# Side-chain swaps in a nanobody against a bacterial acetyltransferase

The target was a bacterial acetyltransferase, with this sequence: MISSSRSGLSPIKLGNNVMVAQNVQIIGGNHAFNRTDLPMMFQGEGKQGPIVIENDVWLGASCIILTGVTIGEGAIIAAGSVVTKSVEPYSIVGGNPAKLIKKRENE

The starting nanobody, numbered sequentially rather than by an antibody scheme: QVQLQESGGGLVQPGGSLRLSCAASGDIRKFVILGWYRQSPGKQRELVATIVGEDVTNHVYSVKGRFTISRENAKNAWYLQMNSLKPEDTGVYYCHALTERIRESWGQGTQVTVSS

The predicted pose of the binder on its target:
């Protein structure tokens, strides 16, 4: 869970309607984001940078997100992916490292 | 509404193999993510493997090298080949699919039991 219930060094900014599946982890630099055994909290200092997750993002189960990335509005992060770079809006990404699979179609 | 149905579960000895199938009632090409999850007794449902798009696969560490997810568009089905089964693989296995409009479909589950 990368929920904003955490207070720590690497801020997590969550937009509206962000869906977070089980066991999403944020790692990088001095971080302590882990499964549900703890709130998504940093324990120390020396953070890598903020995580920005914009509106309407879906974070699949067991995905891993490195600090310092922005996940654009409407993006889908496939379960099990490792996100190492910022994700453009309305992108579907997957894999390790996560790569663009396709753009979502217009509404 | 697309319905999903698992098959292929059963009882197997450690080291054995099983192949799970997920049959969909409609065209699976509309899904951007296909997956398999499992739920062991007393635990939360957990990811096992996914296919993203046509061919980008992911497997969780505990099954990597032993399990292989695959899809067959012509039969509107996807599969989980499970080799070198261990007792800790015991659980109910669910197939899962997601559309790009974030609409989930789940199967009813099939029991896999790995026991001496």
């Amino acid at each position: 869970m990368i929920s904003s219930s955490r207070s720590g060094l690497s801020p997590i900014k969550l937009g509206n309607n962000v869906m977070v599946a089980q066991n999403v982890q944020i790692i990088g630099g001095n971080h302590a984001f882990n499964r549900t055994d703890l709130p998504m909290m940093f324990q120390g200092e020396g953070k890598q940078g903020p995580i920005v997750i914009e509106n309407d993002v879906w974070l699949g189960a067991s995905c891993i997100i490195l600090t310092g990335v922005t996940i654009g509005e409407g993006a889908i992060i496939a379960a099990g992916s490792v996100v190492t770079k910022s994700v453009e809006p309305y992108s579907i990404v997957g894999g390790n490292p996560a790569k663009l699979i396709k753009k979502r179609e217009n509404e | 509404q697309v319905q999903l149905q698992e098959s292929g579960g059963g009882l197997v000895q450690p080291g054995g193999s099983l192949r799970l199938s997920c049959a969909a009632s409609g065209d699976i090409r509309k899904f951007v993510i296909l997956g398999w999850y499992r739920q062991s007794p007393g635990k939360q449902r957990e990811l096992v493997a996914t296919i993203v798009g046509e061919d980008v696969t992911n497997h969780v560490y505990s099954v990597k090298g032993r399990f292989t997810i695959s899809r067959e568009n012509a039969k509107n089905a996807w599969y989980l080949q499970m080799n070198s089964l261990k007792p800790e693989d015991t659980g109910v296995y669910y197939c899962h699919a997601l559309t790009e409009r974030i609409r989930e479909s789940w199967g009813q589950g099939t029991q896999v039991t790995v026991s001496s």

All structures here were modelled, and every effect on binding was computed from them rather than measured.

## R101F

Swapping R101 in the nanobody's CDR3 for phenylalanine left predicted binding essentially unchanged. The arginine had only grazed target R104, whereas the ring lay against target N106 and E107. These polar residues probably offered an aromatic side chain little reward. The starting design remained the parent sequence.

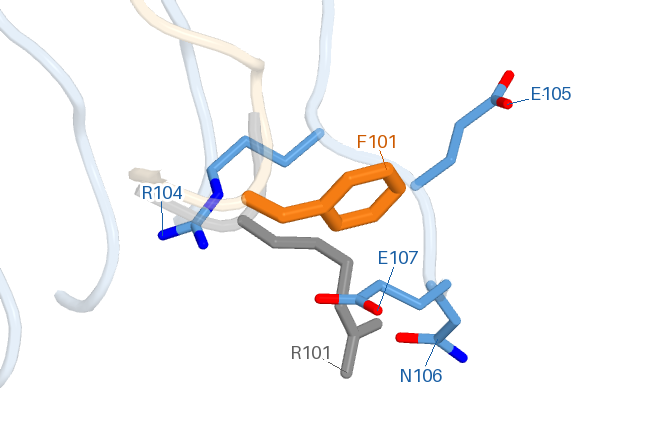
R101F near target R104, N106 and E107, with the old side chain in gray, the new one in orange and target residues in blue. These views use one predicted model apiece and draw its polar contacts as dashes; the text counts only contacts that most of the models share.

## N58S

The CDR2 mutant N58S was predicted to bind more tightly, and it became the parent sequence. Asparagine had brushed target A79, G80, S81 and G95, while serine stayed lightly in touch with just the glycines. Elsewhere, nanobody L47 gained contact with target A61, and nanobody V52 with target G94. Glycine leaves the backbone exposed, so a shorter side chain opposite it may have let the surfaces settle closer together.

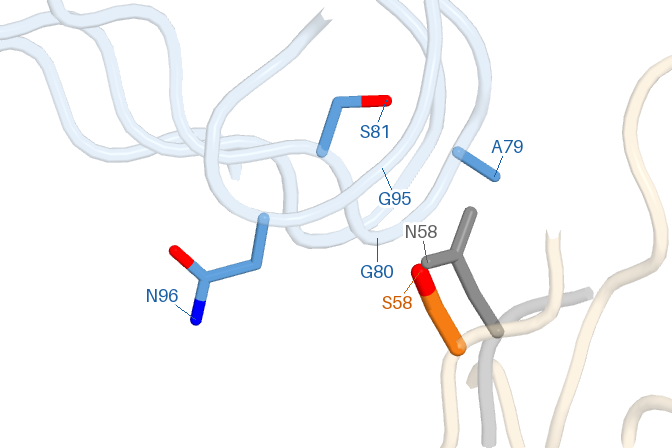
N58S beside target A79, G80, S81 and G95.

## I102R

With I102R in CDR3, predicted binding tightened, and the swap was carried forward. Isoleucine had rested against target W58, I76 and R104. Arginine kept the contacts with W58 and I76 and added hydrogen bonds to the backbone of target N17 and D56.

Arginine's long hydrocarbon stem can cover a nonpolar surface while its tip donates hydrogen bonds to carbonyls beyond it. That combination plausibly outweighed the loss of contact with target R104, and of the contact between nanobody L47 and target A61.

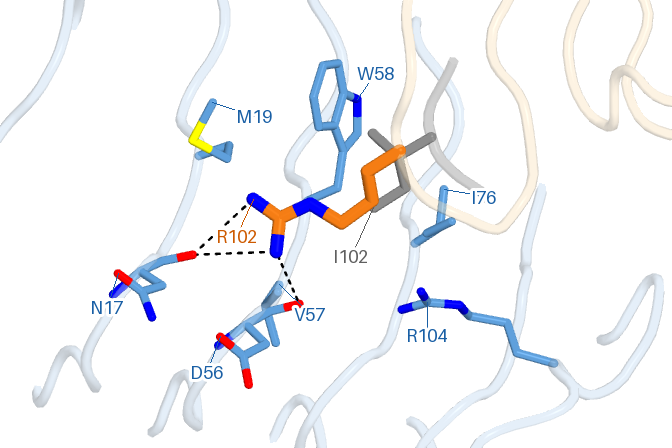
I102R among target N17, D56, W58, I76 and R104.

## E100R

Reversing a CDR3 charge with E100R gave a mutant predicted to bind far more weakly, and it was dropped. Glutamate had formed a salt bridge with target K102 and a backbone hydrogen bond with target R104. The mutant could not be placed reliably on the target, so its contacts were unknown. The likely cause was that a positive side chain now faced basic neighbours.

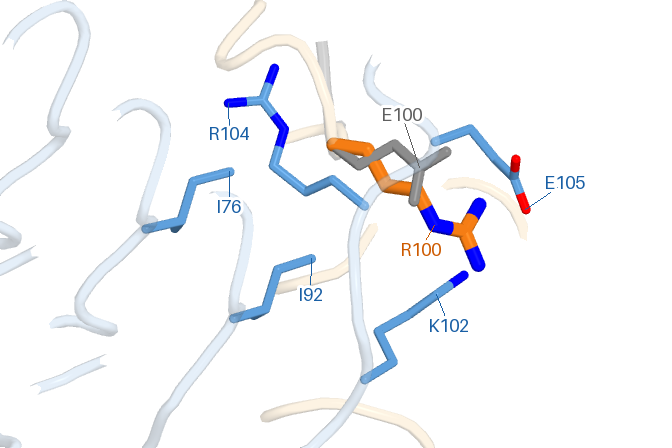
E100R laid onto the earlier design's pose, near target K102, R104 and E105.

## I33V

Trimming CDR1 residue I33 to valine produced a mutant predicted to bind more tightly, which became the new parent sequence. Both side chains sat against target A78, so the contacts did not explain the gain. Valine has the same branched, nonpolar character with one carbon fewer, and may simply have fitted more comfortably.

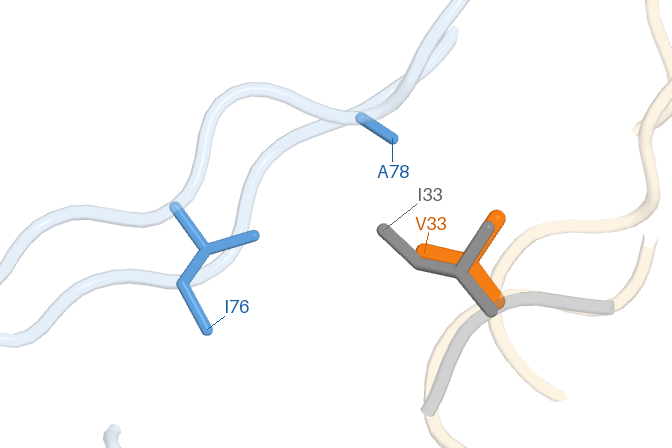
I33V beside target I76 and A78.

## V56R

For V56R in CDR2, the prediction was much weaker binding, and the parent sequence was kept. Valine had made a hydrophobic contact with I101, on a target strand. With arginine, the modelling found no trustworthy arrangement of the complex. A long, charged side chain was probably a poor substitute at this compact nonpolar contact.

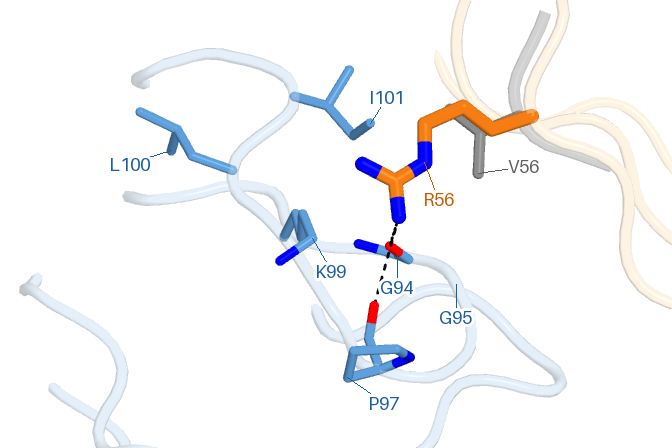
V56R near target G94, G95, K99 and I101.

## V52A

The mutant carrying V52A, also in CDR2, was predicted to bind more tightly and took over as the parent sequence. Valine had touched target A78, G94 and I101, and alanine retained only I101. However, nanobody S58 now nestled against target G80. Removing bulk may have allowed CDR2 to seat better, which would explain how a side chain that touched less could be favored.

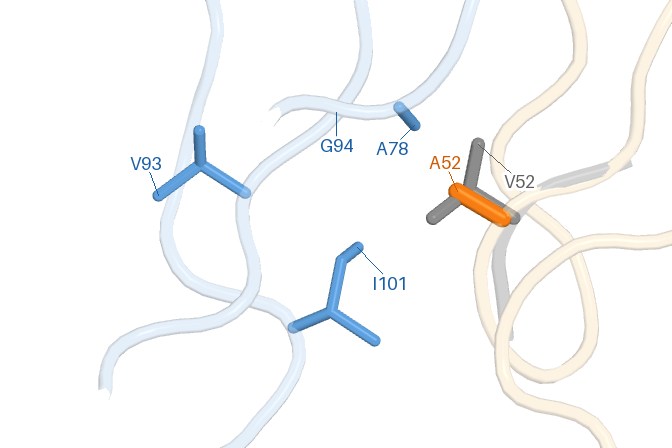
V52A among target A78, G94 and I101.

## V56Y

Placing tyrosine at CDR2 position 56 weakened predicted binding sharply, so valine stayed. Tyrosine kept valine's contact with target I101 and also reached target K99. In addition, nanobody A52 met target G94, and nanobody S58 formed a hydrogen bond to the backbone of target G80. These gains did not account for the outcome. The large ring may have been awkward to accommodate, and added contacts were no guarantee of a better design.

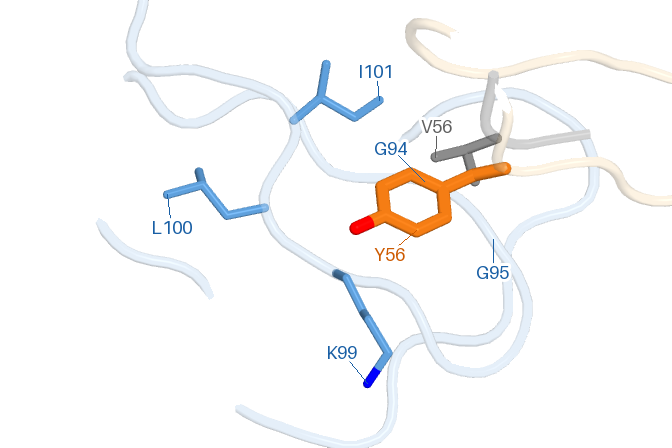
V56Y beside target K99 and I101.

## L98S

The CDR3 swap L98S was predicted to make the nanobody bind more weakly and was not retained. Leucine had leaned on target W58, and serine still touched it. A small, polar side chain covers much less of a tryptophan ring, however, so the contact probably lost much of its hydrophobic value.

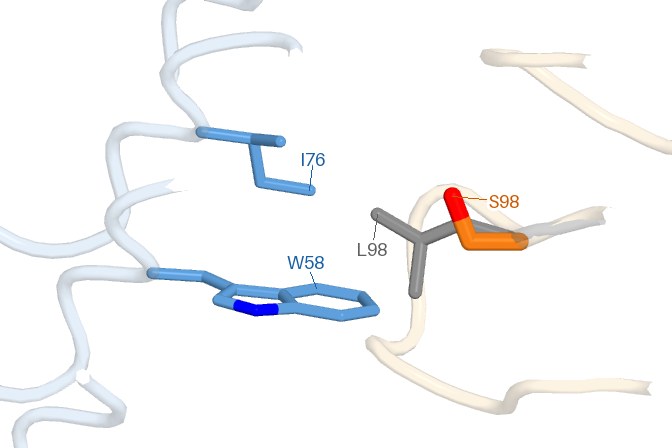
L98S next to target W58 and I76.

## E100D

Shortening CDR3 residue E100 to aspartate made no appreciable difference to predicted binding, and the parent sequence kept its glutamate. Aspartate preserved both the salt bridge to target K102 and the backbone hydrogen bond to target R104. Together with E100R, this suggested that negative charge mattered here more than exact length.

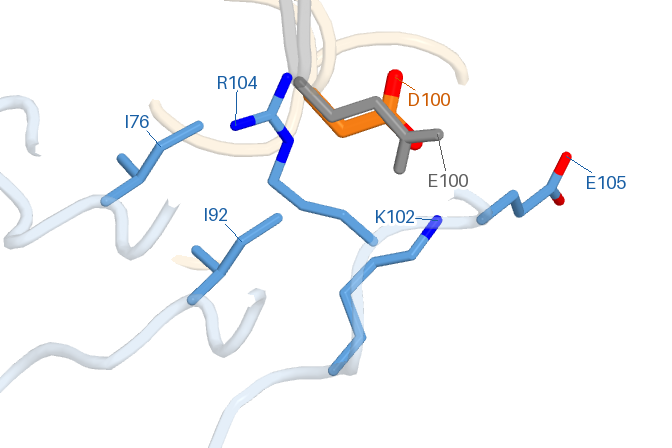
E100D near target K102 and R104.

## E104W

Weaker binding was predicted for E104W in CDR3, and the mutant was set aside. Glutamate had lain against target W58, as did the tryptophan that replaced it, so the contacts left the decline unexplained. Aromatic rings can pair well, but only with suitable geometry, which this position may not have offered.

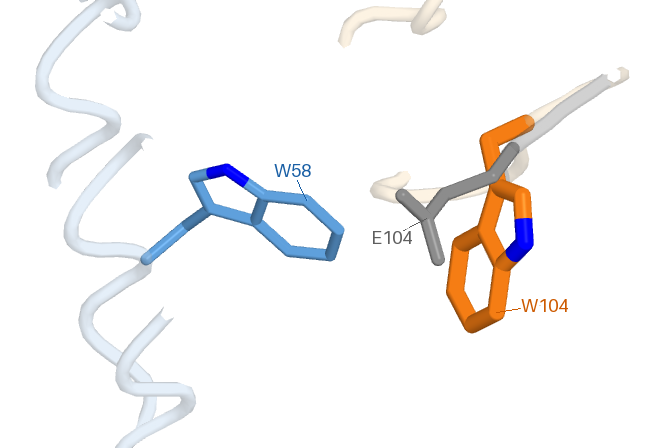
E104W beside target W58.

## S58K

Lysine in place of CDR2 residue S58 was predicted to bind much more weakly, leaving the parent sequence unchanged. Serine had fitted closely against target G80, while the lysine mutant had no dependable modelled position on the target. A long side chain with a charged tip probably found too little room against this loop.

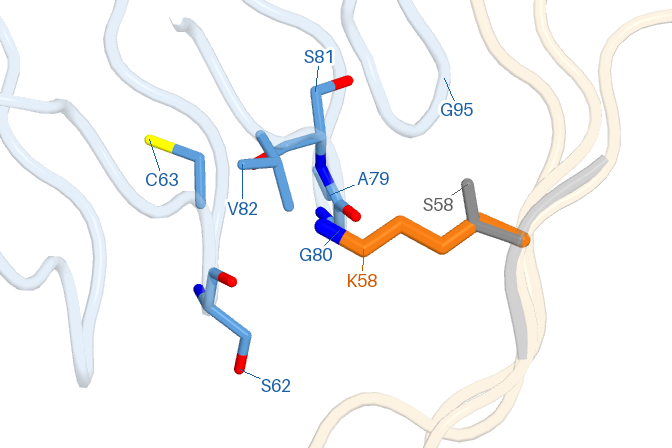
S58K laid onto the earlier design's pose, near target S62, A79, G80 and G95.

## R101F in the updated parent sequence

Made in this later background, the CDR3 swap R101F again left predicted binding about the same. By now arginine both lay against target E107 and formed a salt bridge with it, and phenylalanine kept the contact without the charge pairing. The salt bridge therefore seemed dispensable, as those exposed to water often are. Arginine was retained.

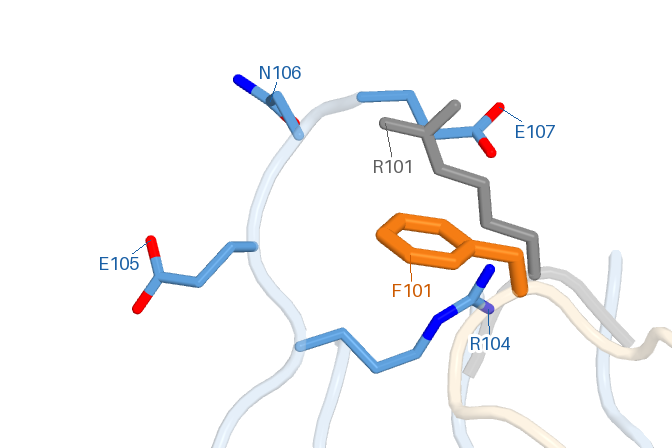
R101F near target R104, N106 and E107.

## V56D

The V56D mutant in CDR2 was predicted to bind far more weakly and was discarded. Where valine had rested on target I101, aspartate gave no credible model of the complex. Aspartate is close to valine in size, so bulk alone could not explain the losses at this position. Taken together, arginine, tyrosine and aspartate suggested a need for a side chain that was both compact and nonpolar.

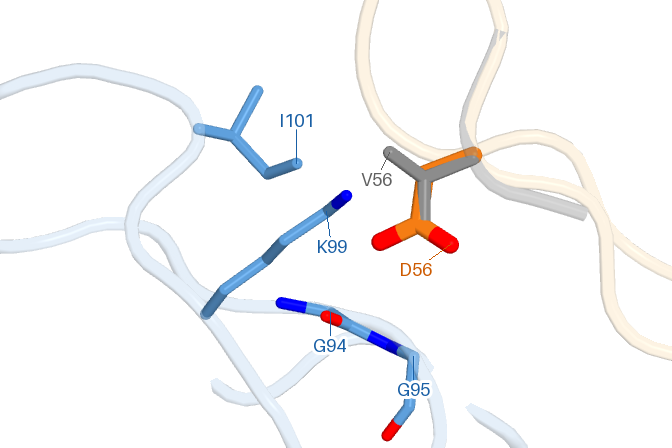
V56D laid onto the earlier design's pose, near target K99 and I101.

## L98R

Predicted binding fell steeply with L98R in CDR3, so leucine was kept. Leucine had covered part of target W58, but the placement of the arginine mutant was too uncertain to read contacts from. As with serine, losing a hydrophobic partner for W58 probably hurt. Arginine had suited nanobody position 102 beside the same tryptophan, but there its tip had reached backbone partners.

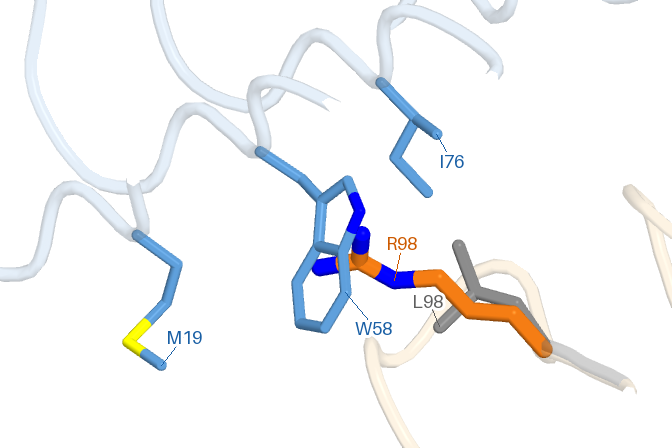
L98R laid onto the earlier design's pose, near target M19, W58 and I76.

## S58F

With S58F in CDR2, the nanobody was predicted to bind more weakly, and serine was kept. The ring extended serine's contact with target G80 to target S62 and A79. In CDR3, L98 reached target I76 and R102 hydrogen-bonded to the backbone of target V57, but R101 came near the like charge of target R104.

Meanwhile, nanobody V33, Y37 and L47 lost their contacts with target A78, A61 and A79, respectively. The ring appeared to have shifted the nanobody, gaining local contact at the expense of the wider fit.

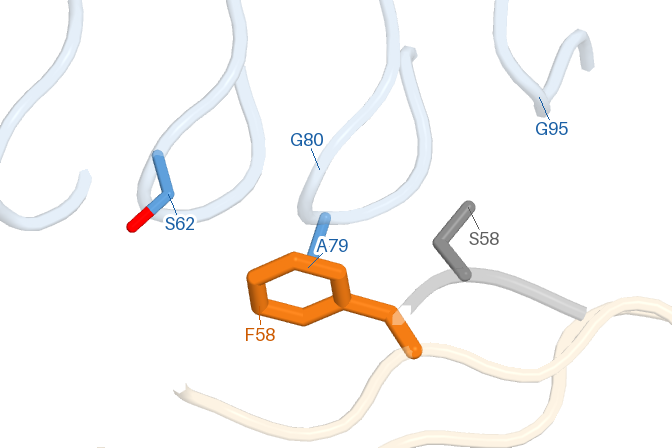
S58F among target S62, A79, G80 and G95.

## A52L

Enlarging CDR2 residue A52 to leucine led to a prediction of much weaker binding, and the swap was not adopted. Alanine had touched target I101, whereas the leucine mutant yielded no reliable bound arrangement. Predictions thus favored alanine over both valine and leucine. All are nonpolar, so limited space was the likeliest explanation.

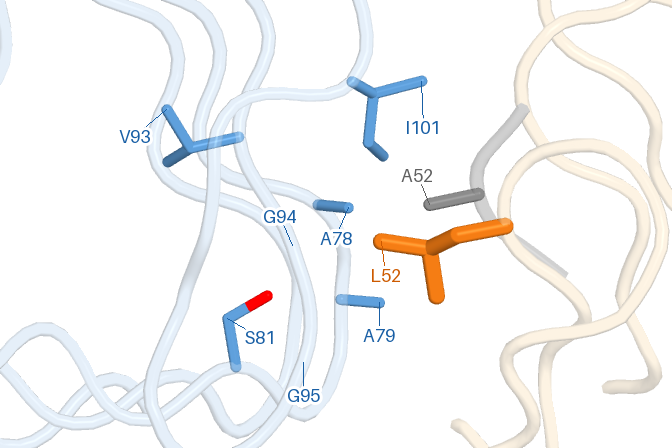
A52L near target A78, G94, G95 and I101.

## The resulting design

The best design combined I33V, V52A, N58S and I102R: QVQLQESGGGLVQPGGSLRLSCAASGDIRKFVVLGWYRQSPGKQRELVATIAGEDVTSHVYSVKGRFTISRENAKNAWYLQMNSLKPEDTGVYYCHALTERRRESWGQGTQVTVSS

It was predicted to bind far more tightly than the starting nanobody, and its interface was modelled with confidence.

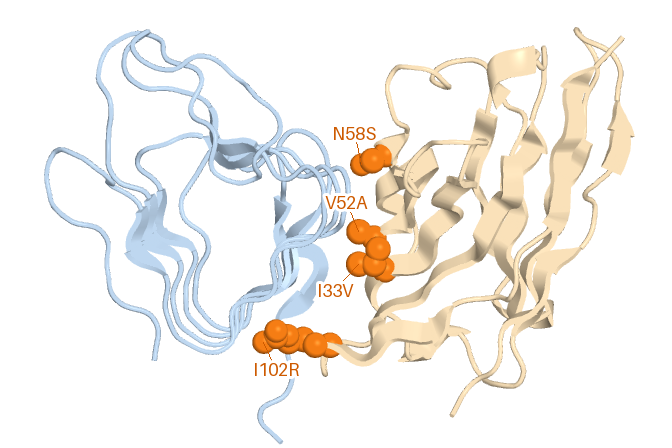
The whole final complex, with the target in pale blue, the nanobody in pale orange and side chains that differ from the start as orange spheres.

## What this target wants from a binder

The predictions favored small side chains facing the target's A78 to G80 loop and nearby I101. On the nanobody, this meant valine at 33, alanine at 52, serine at 58 and a compact, nonpolar valine at 56. Larger residues at 52 and 58 were disfavored, as were charged or aromatic ones at 56.

Around target W58, the models preferred hydrophobic leucine at nanobody position 98 over serine or arginine, and glutamate at 104 over tryptophan. Nanobody position 102 favored arginine, which could lie along W58 and I76 while hydrogen-bonding to the target backbone. Opposite target K102, position 100 accepted either acidic residue but not arginine, while position 101 tolerated arginine or phenylalanine.

Nanobody V32, Y37, R45, L47 and T50 completed the modelled interface, but their preferences went untested. Overall, the predictions favored a close fit with matched charges, and argued against adding bulk merely to touch more of the target.